# Changing a nanobody against the hydroxylase Tgr7_2199

The target is the Fe2OG dioxygenase domain of the PKHD-type hydroxylase Tgr7_2199 from Thioalkalivibrio sulfidiphilus.

Target sequence: KLSGAFFARYLPGMQYGAHVDDPVMGPEGGRYRTDVSVTVFIGEPQSYEGGELVVETDFGEQQVKLPAGHAVIYPSSSLHRVSPVTGGERLVAVAWAES

Starting nanobody, numbered sequentially along its chain: QVQLQESGGGLVQAGGSLRLSCTTSGLTSDDVLLSWFRQAPGEEREFVGAIIVAVDNTDYADSVKGRFTISRDNAKNTFYLQMNSLKTEDTAVYYCAAFDFSEYGVLILPFYWGQGTQVTVSS

Structure prediction before any mutation:
């Protein structure tokens, strides 16, 4: 079940530092669980520079920069970041789901 | 099985309008992203616009903002791309695509894609 979603655009100079997603999000009267994080890749990887999604897993750091029309799904408790975008525009959809 | 089929493509003069349709089957919830892409010969596929259905949130490529609009008819399992003020550079094969957020696991999942419909904008 999808609990939150939006489009995100990264322009040159933008990044997102290492973090985990909150296990519960939303305002006091509309809270929802965030068991699973989803990144849906919309822009082609060759259309922007940098902007890799970097996820820490039990097997080490995984860099993810997928072709348009693909998504990666990972636990919201995983430490992750987005490398700086240095050219072009990184467009993704970001979503959270209860497992 | 999720299946998507585009229709409504054709030849149109610059400045004109055209509405594309994408009929869907096999999508069982509103936890989906529905999208349009296009590809001109010799070019990479380009994002046109998308809607995240459950939250009714849309986004469009800068090149089409203000000219193209996505809408849906849930009774017909169809979503649309209304294209106004068409330009010759809008000439492309248009594809509809869907991503189902309800699919499970920690893994990489592709979109479901239609087969495409040709739009040709003449000067």
């Amino acid at each position: 079940k999808l609990s939150g979603a939006f489009f995100a655009r990264y322009l040159p100079g933008m990044q997102y530092g290492a973090h985990v997603d909150d296990p519960v999000m939303g305002p006091e009267g509309g809270r929802y669980r965030t068991d699973v994080s989803v990144t849906v890749f919309i822009g082609e990887p060759q259309s922007y520079e940098g902007g890799e999604l970097v996820v820490e897993t039990d097997f080490g750091e995984q860099q993810v920069k997928l072709p348009a029309g693909h998504a990666v799904i990972y636990p919201s408790s995983s430490l992750h970041r987005v490398s700086p975008v240095t050219g072009g525009e990184r467009l993704v959809a970001v979503a959270w789901a209860e497992s | 099985q999720v299946q998507l089929q585009e229709s409504g493509g054709g030849l149109v003069q610059a400045g004109g309008s055209l509405r594309l349709s994408c009929t869907t089957s096999g999508l069982t919830s509103d936890d989906v992203l529905l999208s349009w892409f296009r590809q001109a010969p010799g070019e990479e596929r380009e994002f046109v616009g998308a809607i995240i259905v459950a939250v009714d949130n849309t986004d469009y490529a800068d090149s089409v903002k203000g000219r193209f609009t996505i809408s849906r008819d849930n009774a017909k399992n169809t979503f649309y791309l209304q294209m106004n003020s068409l330009k010759t550079e809008d000439t492309a094969v248009y594809y509809c695509a869907a991503f189902d957020f309800s699919e499970y696991g920690v893994l990489i999942l592709p979109f479901y894609w239609g087969q495409g419909t040709q739009v040709t904008v003449s000067s």

All structures and effects on binding here are computed predictions, not measurements.

## Design 1: tyrosine in place of Ile52

The starting nanobody is the first parent, the design to beat. Its CDR2 residue Ile52 rests against target Ala5, Phe6 and Phe7. What does tyrosine do here?

Result: A large predicted loss. The nanobody cannot be placed reliably, perhaps because the ring is too bulky.

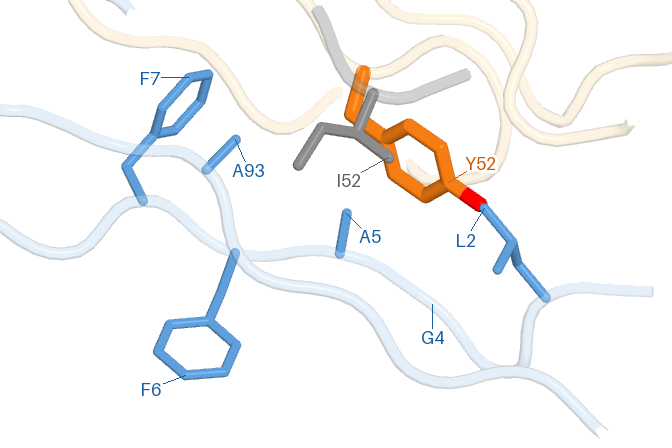
Tyrosine (orange) in place of Ile52 (gray), with target Ala5, Phe6 and Phe7 (blue). Throughout, dashed lines are the polar contacts of just the one model drawn; the description keeps to bonds found in a majority of the models.

## Design 2: tryptophan in place of Phe101

In CDR3, Phe101 lies on a hydrophobic patch of target Leu2, Val38, Val40 and Ala95. How does a larger ring fare?

Result: The modelled interaction gets much weaker, and no dependable pose emerges. Tryptophan may overfill the space.

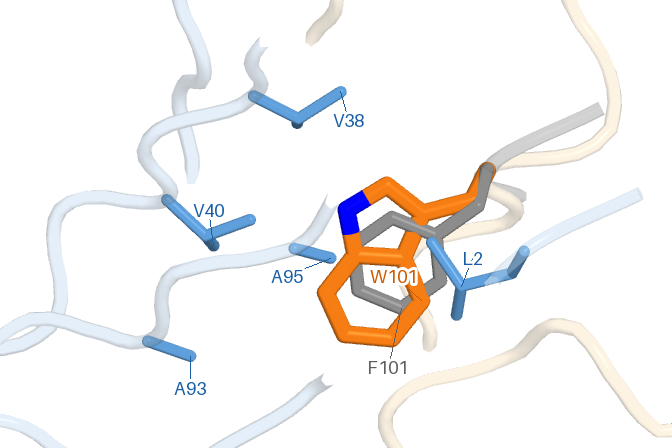
Tryptophan in place of Phe101, with target Leu2, Val38, Val40 and Ala95.

## Design 3: leucine in place of Phe101

What if leucine, smaller but still hydrophobic, faces that same patch?

Result: Again the predicted loss is large and the placement uncertain. Hydrophobicity alone seems insufficient, so phenylalanine's size and flat shape probably matter.

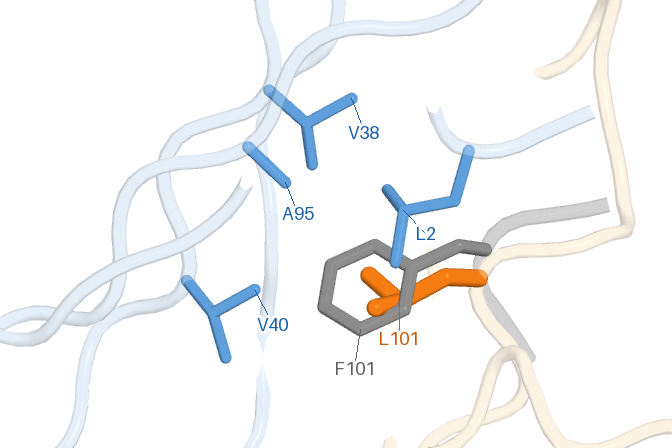
Leucine in place of Phe101, with target Leu2, Val38, Val40 and Ala95.

## Design 4: glycine in place of Leu109

CDR3's Leu109 touches target Ile73 and hydrogen-bonds, backbone to backbone, with target Ala71. What happens without its side chain?

Result: The modelled interaction weakens. Both contacts disappear, and glycine only grazes target Gly69 and His70. Its flexibility may loosen the backbone pairing.

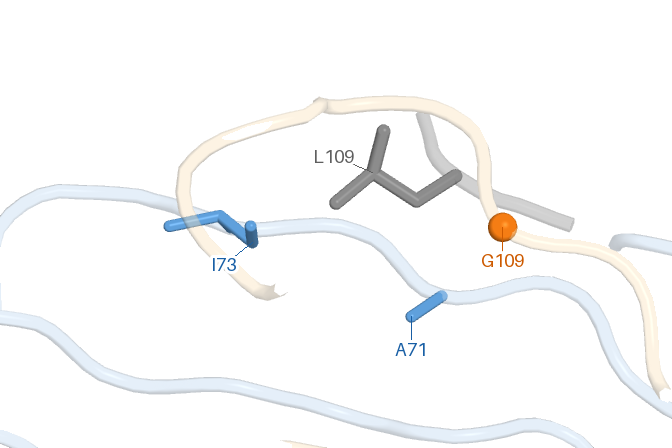
Glycine in place of Leu109, with target Ala71 and Ile73.

## Design 5: glutamate in place of Val106

Val106 in CDR3 only brushes target Ile73. What does a negative charge do here?

Result: A predicted gain makes this the new parent. Glutamate also just brushes Ile73, so contacts do not explain the improvement.

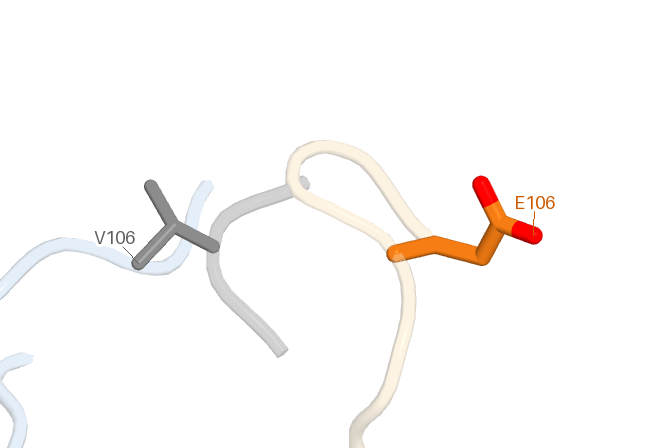
Glutamate in place of Val106, with the old binder overlaid on the new pose and no target residue near enough to draw.

## Design 6: proline in place of Phe99

CDR3's Phe99 sits against target Val38, Val40 and Ala71. How does proline compare?

Result: The change brings a predicted loss. Proline makes no lasting contact, and binder Phe101 leaves target Val38 and Ala95. Other contacts form, including binder Phe37 with target Ala68, but apparently cannot compensate. Phe99 probably both covers the patch and helps position Phe101.

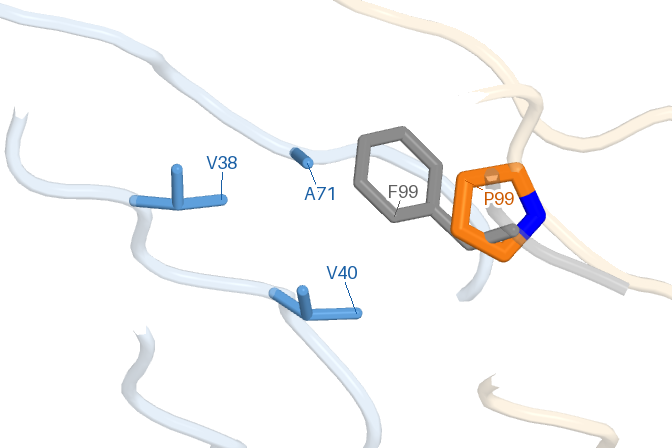
Proline in place of Phe99, with target Val38, Val40 and Ala71.

## Design 7: arginine in place of Thr58

Thr58 in CDR2 has only glancing contact with target Phe7. What does a long, positive side chain do?

Result: The modelled interaction is about the same, and the parent stays. Arginine engages Phe7 no more closely, suggesting a peripheral position.

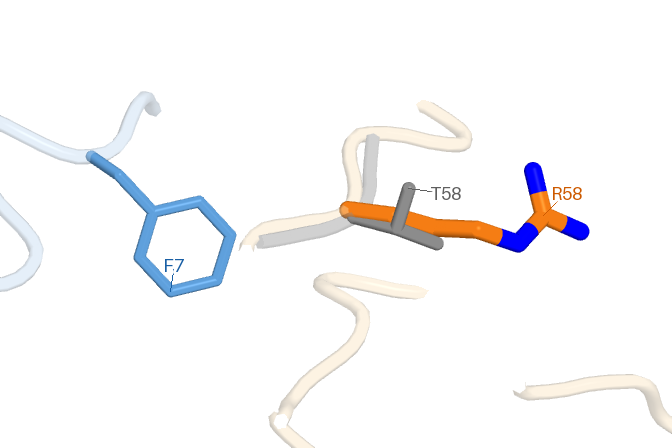
Arginine in place of Thr58, with target Phe7.

## Design 8: aspartate in place of Phe111

CDR3's Phe111 rests on target Val40 and Gly69, and its backbone hydrogen-bonds to that of Gly69. How does a small acid fare?

Result: The predicted loss is large, leaving no trustworthy pose. Trading a ring for a charge beside hydrophobic Val40 is probably costly.

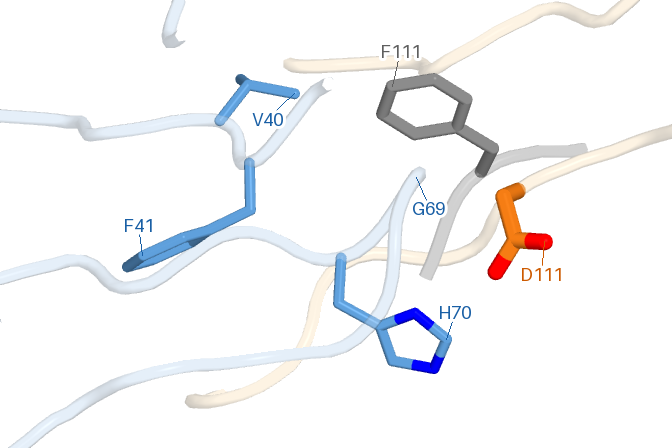
Aspartate in place of Phe111, with target Val40, Gly69 and His70.

## Design 9: phenylalanine in place of Tyr104

Tyr104 in CDR3 contacts target Val36 and Ala97 and hydrogen-bonds to the backbone of target Glu98. What follows from removing its hydroxyl?

Result: Predicted binding holds level, and the parent is kept. The ring contacts remain while the hydrogen bond goes, so that bond seems to add little for tyrosine.

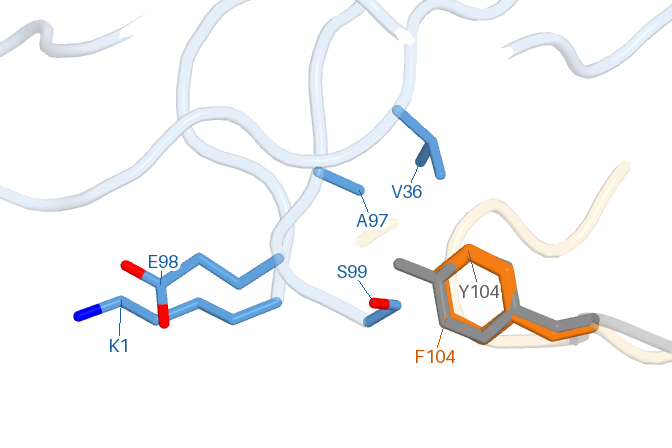
Phenylalanine in place of Tyr104, with target Val36, Ala97 and Glu98.

## Design 10: threonine in place of Phe101

The parent's Phe101 covers target Leu2, Val38, Val40 and Ala95. What does a small, polar residue do there?

Result: The modelled interaction becomes far weaker. Threonine reaches only Leu2, and binder Leu107 loses its backbone bond to target Ile73, although binder Asp31 picks up target Lys1. Like tryptophan and leucine, threonine apparently cannot reproduce phenylalanine's fit.

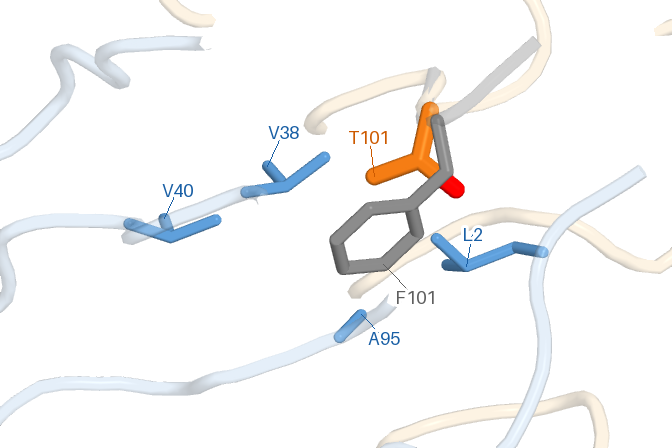
Threonine in place of Phe101, with target Leu2, Val38, Val40 and Ala95.

## Design 11: arginine in place of Tyr104

Binder Tyr104 still lies against target Val36 and Ala97 and bonds to the Glu98 backbone. How does arginine compare?

Result: The modelled interaction gets stronger, and Arg104 joins Glu106 in the parent. Arginine keeps the hydrogen bond but gives up the packing. Since phenylalanine does as well as tyrosine without that bond, the gain may come from positive charge near acidic Glu98, though no salt bridge appears.

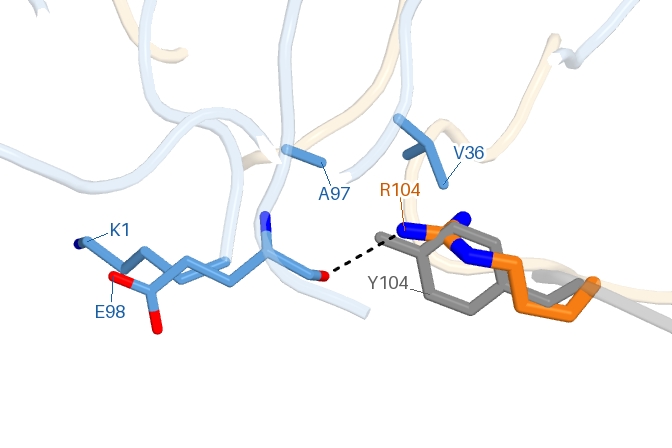
Arginine in place of Tyr104, with target Val36, Ala97 and Glu98.

## Design 12: valine in place of Ile52

Binder Ile52 spans target Ala5, Phe6 and Phe7. What is the effect of trimming one carbon?

Result: A predicted loss. Valine retains Ala5 and Phe7 but misses Phe6. Taken with the tyrosine design, this suggests a site closely matched to isoleucine's size.

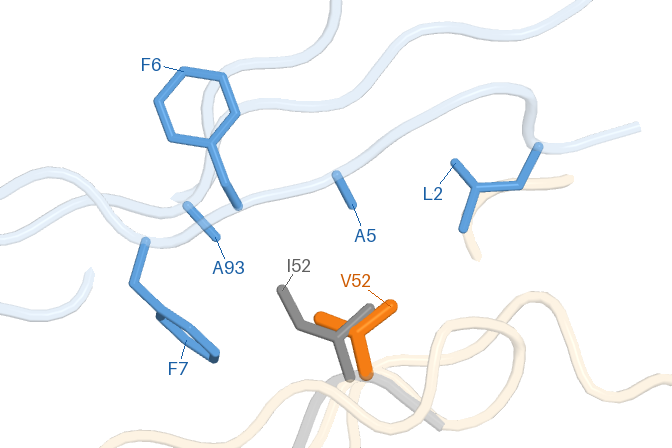
Valine in place of Ile52, with target Ala5, Phe6 and Phe7.

## Design 13: asparagine in place of Asp59

CDR2's Asp59 touches target Phe7 and forms a salt bridge with target Arg9. What happens when its charge is removed?

Result: Predicted binding hardly moves, so the parent stands. Asparagine keeps the Phe7 contact and hydrogen-bonds to Arg9, while the backbone of binder Tyr60 loses its bond to Arg9. A neutral polar partner appears sufficient.

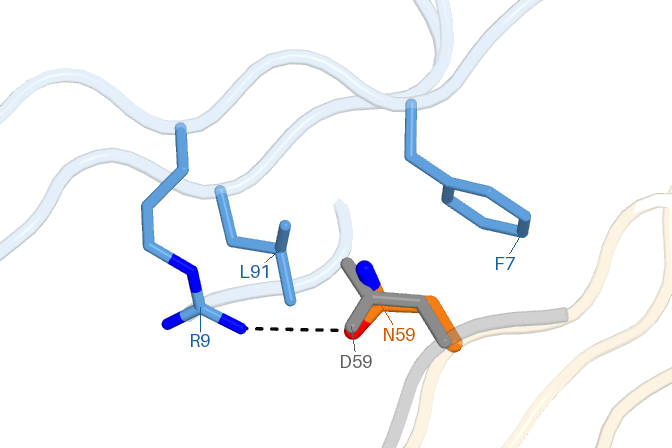
Asparagine in place of Asp59, with target Phe7, Arg9 and Leu91.

## Design 14: phenylalanine in place of Ile51

Ile51 in CDR2 scarcely reaches target Phe7. What does an aromatic ring do here?

Result: No clear gain or loss is predicted, and the parent remains. The ring also just skims Phe7. Binder Val55 and Asn57 now meet target Ala5 and Phe7, respectively, while binder Leu33 leaves Phe7, shifts that may cancel out.

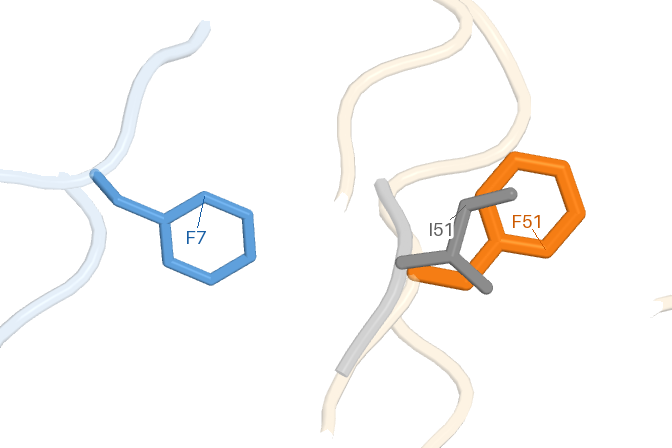
Phenylalanine in place of Ile51, with target Phe7.

## Design 15: leucine in place of Asp31

Asp31 in CDR1 leans on target Leu2 and hydrogen-bonds to its backbone. How does a nonpolar side chain fare?

Result: The modelled interaction gets weaker. Leucine still touches Leu2, but its side chain cannot hydrogen-bond, suggesting that polarity is useful here.

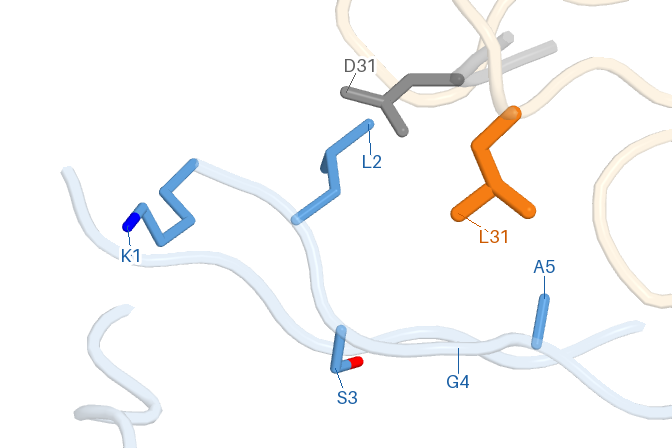
Leucine in place of Asp31, with target Lys1, Leu2 and Ser3.

## Design 16: glutamine in place of Leu107

In the parent's CDR3, Leu107 contacts target Val72 and pairs its backbone with that of target Ile73. What does an amide side chain do?

Result: The change gives a predicted gain and is carried forward. Glutamine preserves both contacts and adds a hydrogen bond to target Gln62, the likely source of the improvement.

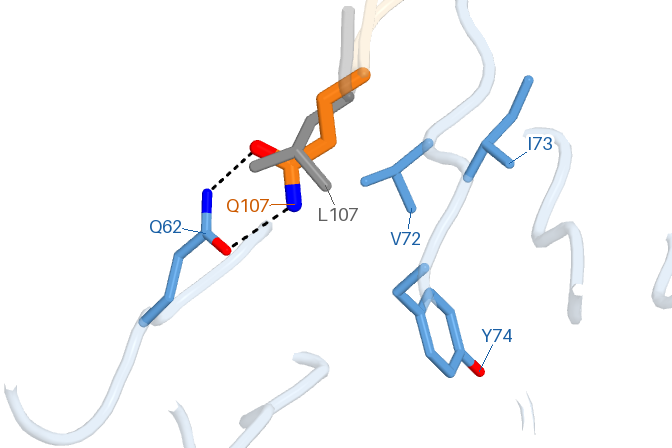
Glutamine in place of Leu107, with target Gln62, Val72 and Ile73.

## Design 17: glycine in place of Leu109

Binder Leu109 still pairs with the backbone of target Ala71 and touches target Ile73. How does glycine fare in the current parent?

Result: This time the predicted loss is large. Glycine merely grazes target Gly69. Binder Gln107 loses target Gln62 and Val72, and binder Phe99 loses target Val38, though binder Leu33 gains target Ile42. Leucine probably steadies the surrounding loop.

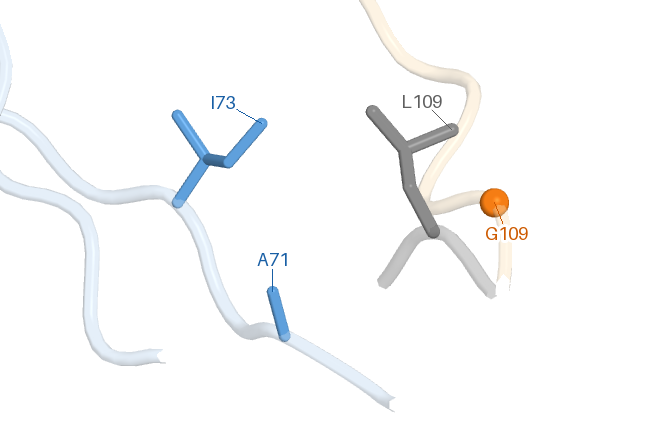
Glycine in place of Leu109, with target Ala71 and Ile73.

## Design 18: glutamine in place of Pro110

CDR3's Pro110 lightly brushes target Gly69 and His70. What does a longer, more flexible residue do?

Result: The modelled interaction is essentially unchanged, and the parent is retained. Glutamine settles against His70, while binder Val55 and Ile108 gain target Ala5 and Val72, respectively. Why these added contacts bring no gain is unclear.

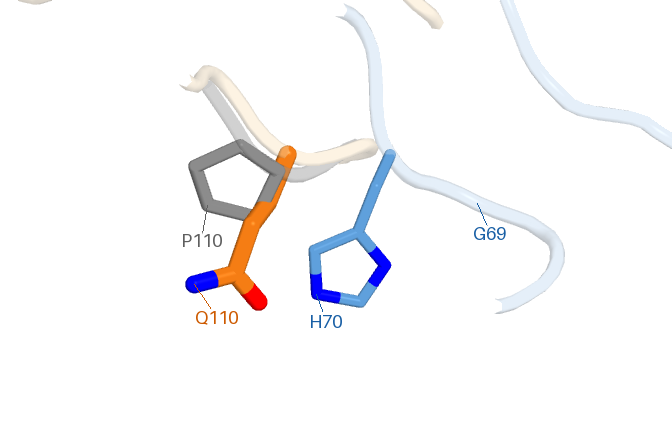
Glutamine in place of Pro110, with target Gly69 and His70.

## What the predictions favor

The best overall is design 16, with glutamate in place of Val106, arginine in place of Tyr104 and glutamine in place of Leu107. Its interface is confidently modelled, and its predicted gain over the start is large.

Final nanobody: QVQLQESGGGLVQAGGSLRLSCTTSGLTSDDVLLSWFRQAPGEEREFVGAIIVAVDNTDYADSVKGRFTISRDNAKNTFYLQMNSLKTEDTAVYYCAAFDFSERGEQILPFYWGQGTQVTVSS

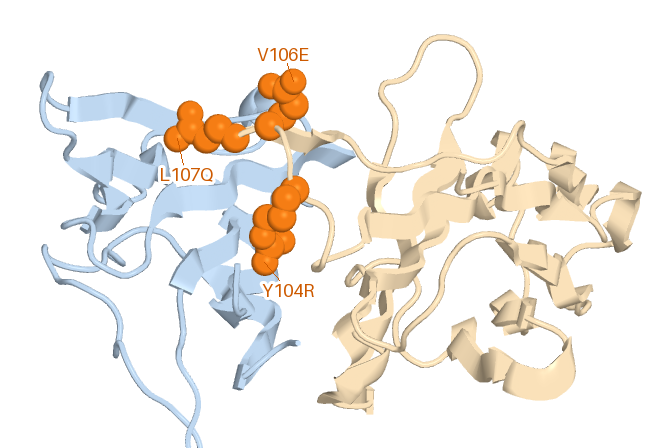
The final complex, with the target pale blue, the binder pale orange and the changed side chains Arg104, Glu106 and Gln107 as orange spheres.

The predictions favor phenylalanines at binder positions 99, 101 and 111, covering the hydrophobic surface around target Val40. They also favor CDR3 backbone pairing with target Gly69, Ala71 and Ile73, apparently supported by binder Leu109, and isoleucine at binder position 52 against target Ala5 through Phe7.

Around this core, the preferred binder residues are polar: aspartate at 31, arginine at 104, glutamate at 106, glutamine at 107, and either aspartate or asparagine at 59. The changes tried at 51, 58 and 110 make little predicted difference.

In the binder, the predictions argue against resizing Ile52 or Phe101, and against leucine at 31, proline at 99, glycine at 109 or aspartate at 111.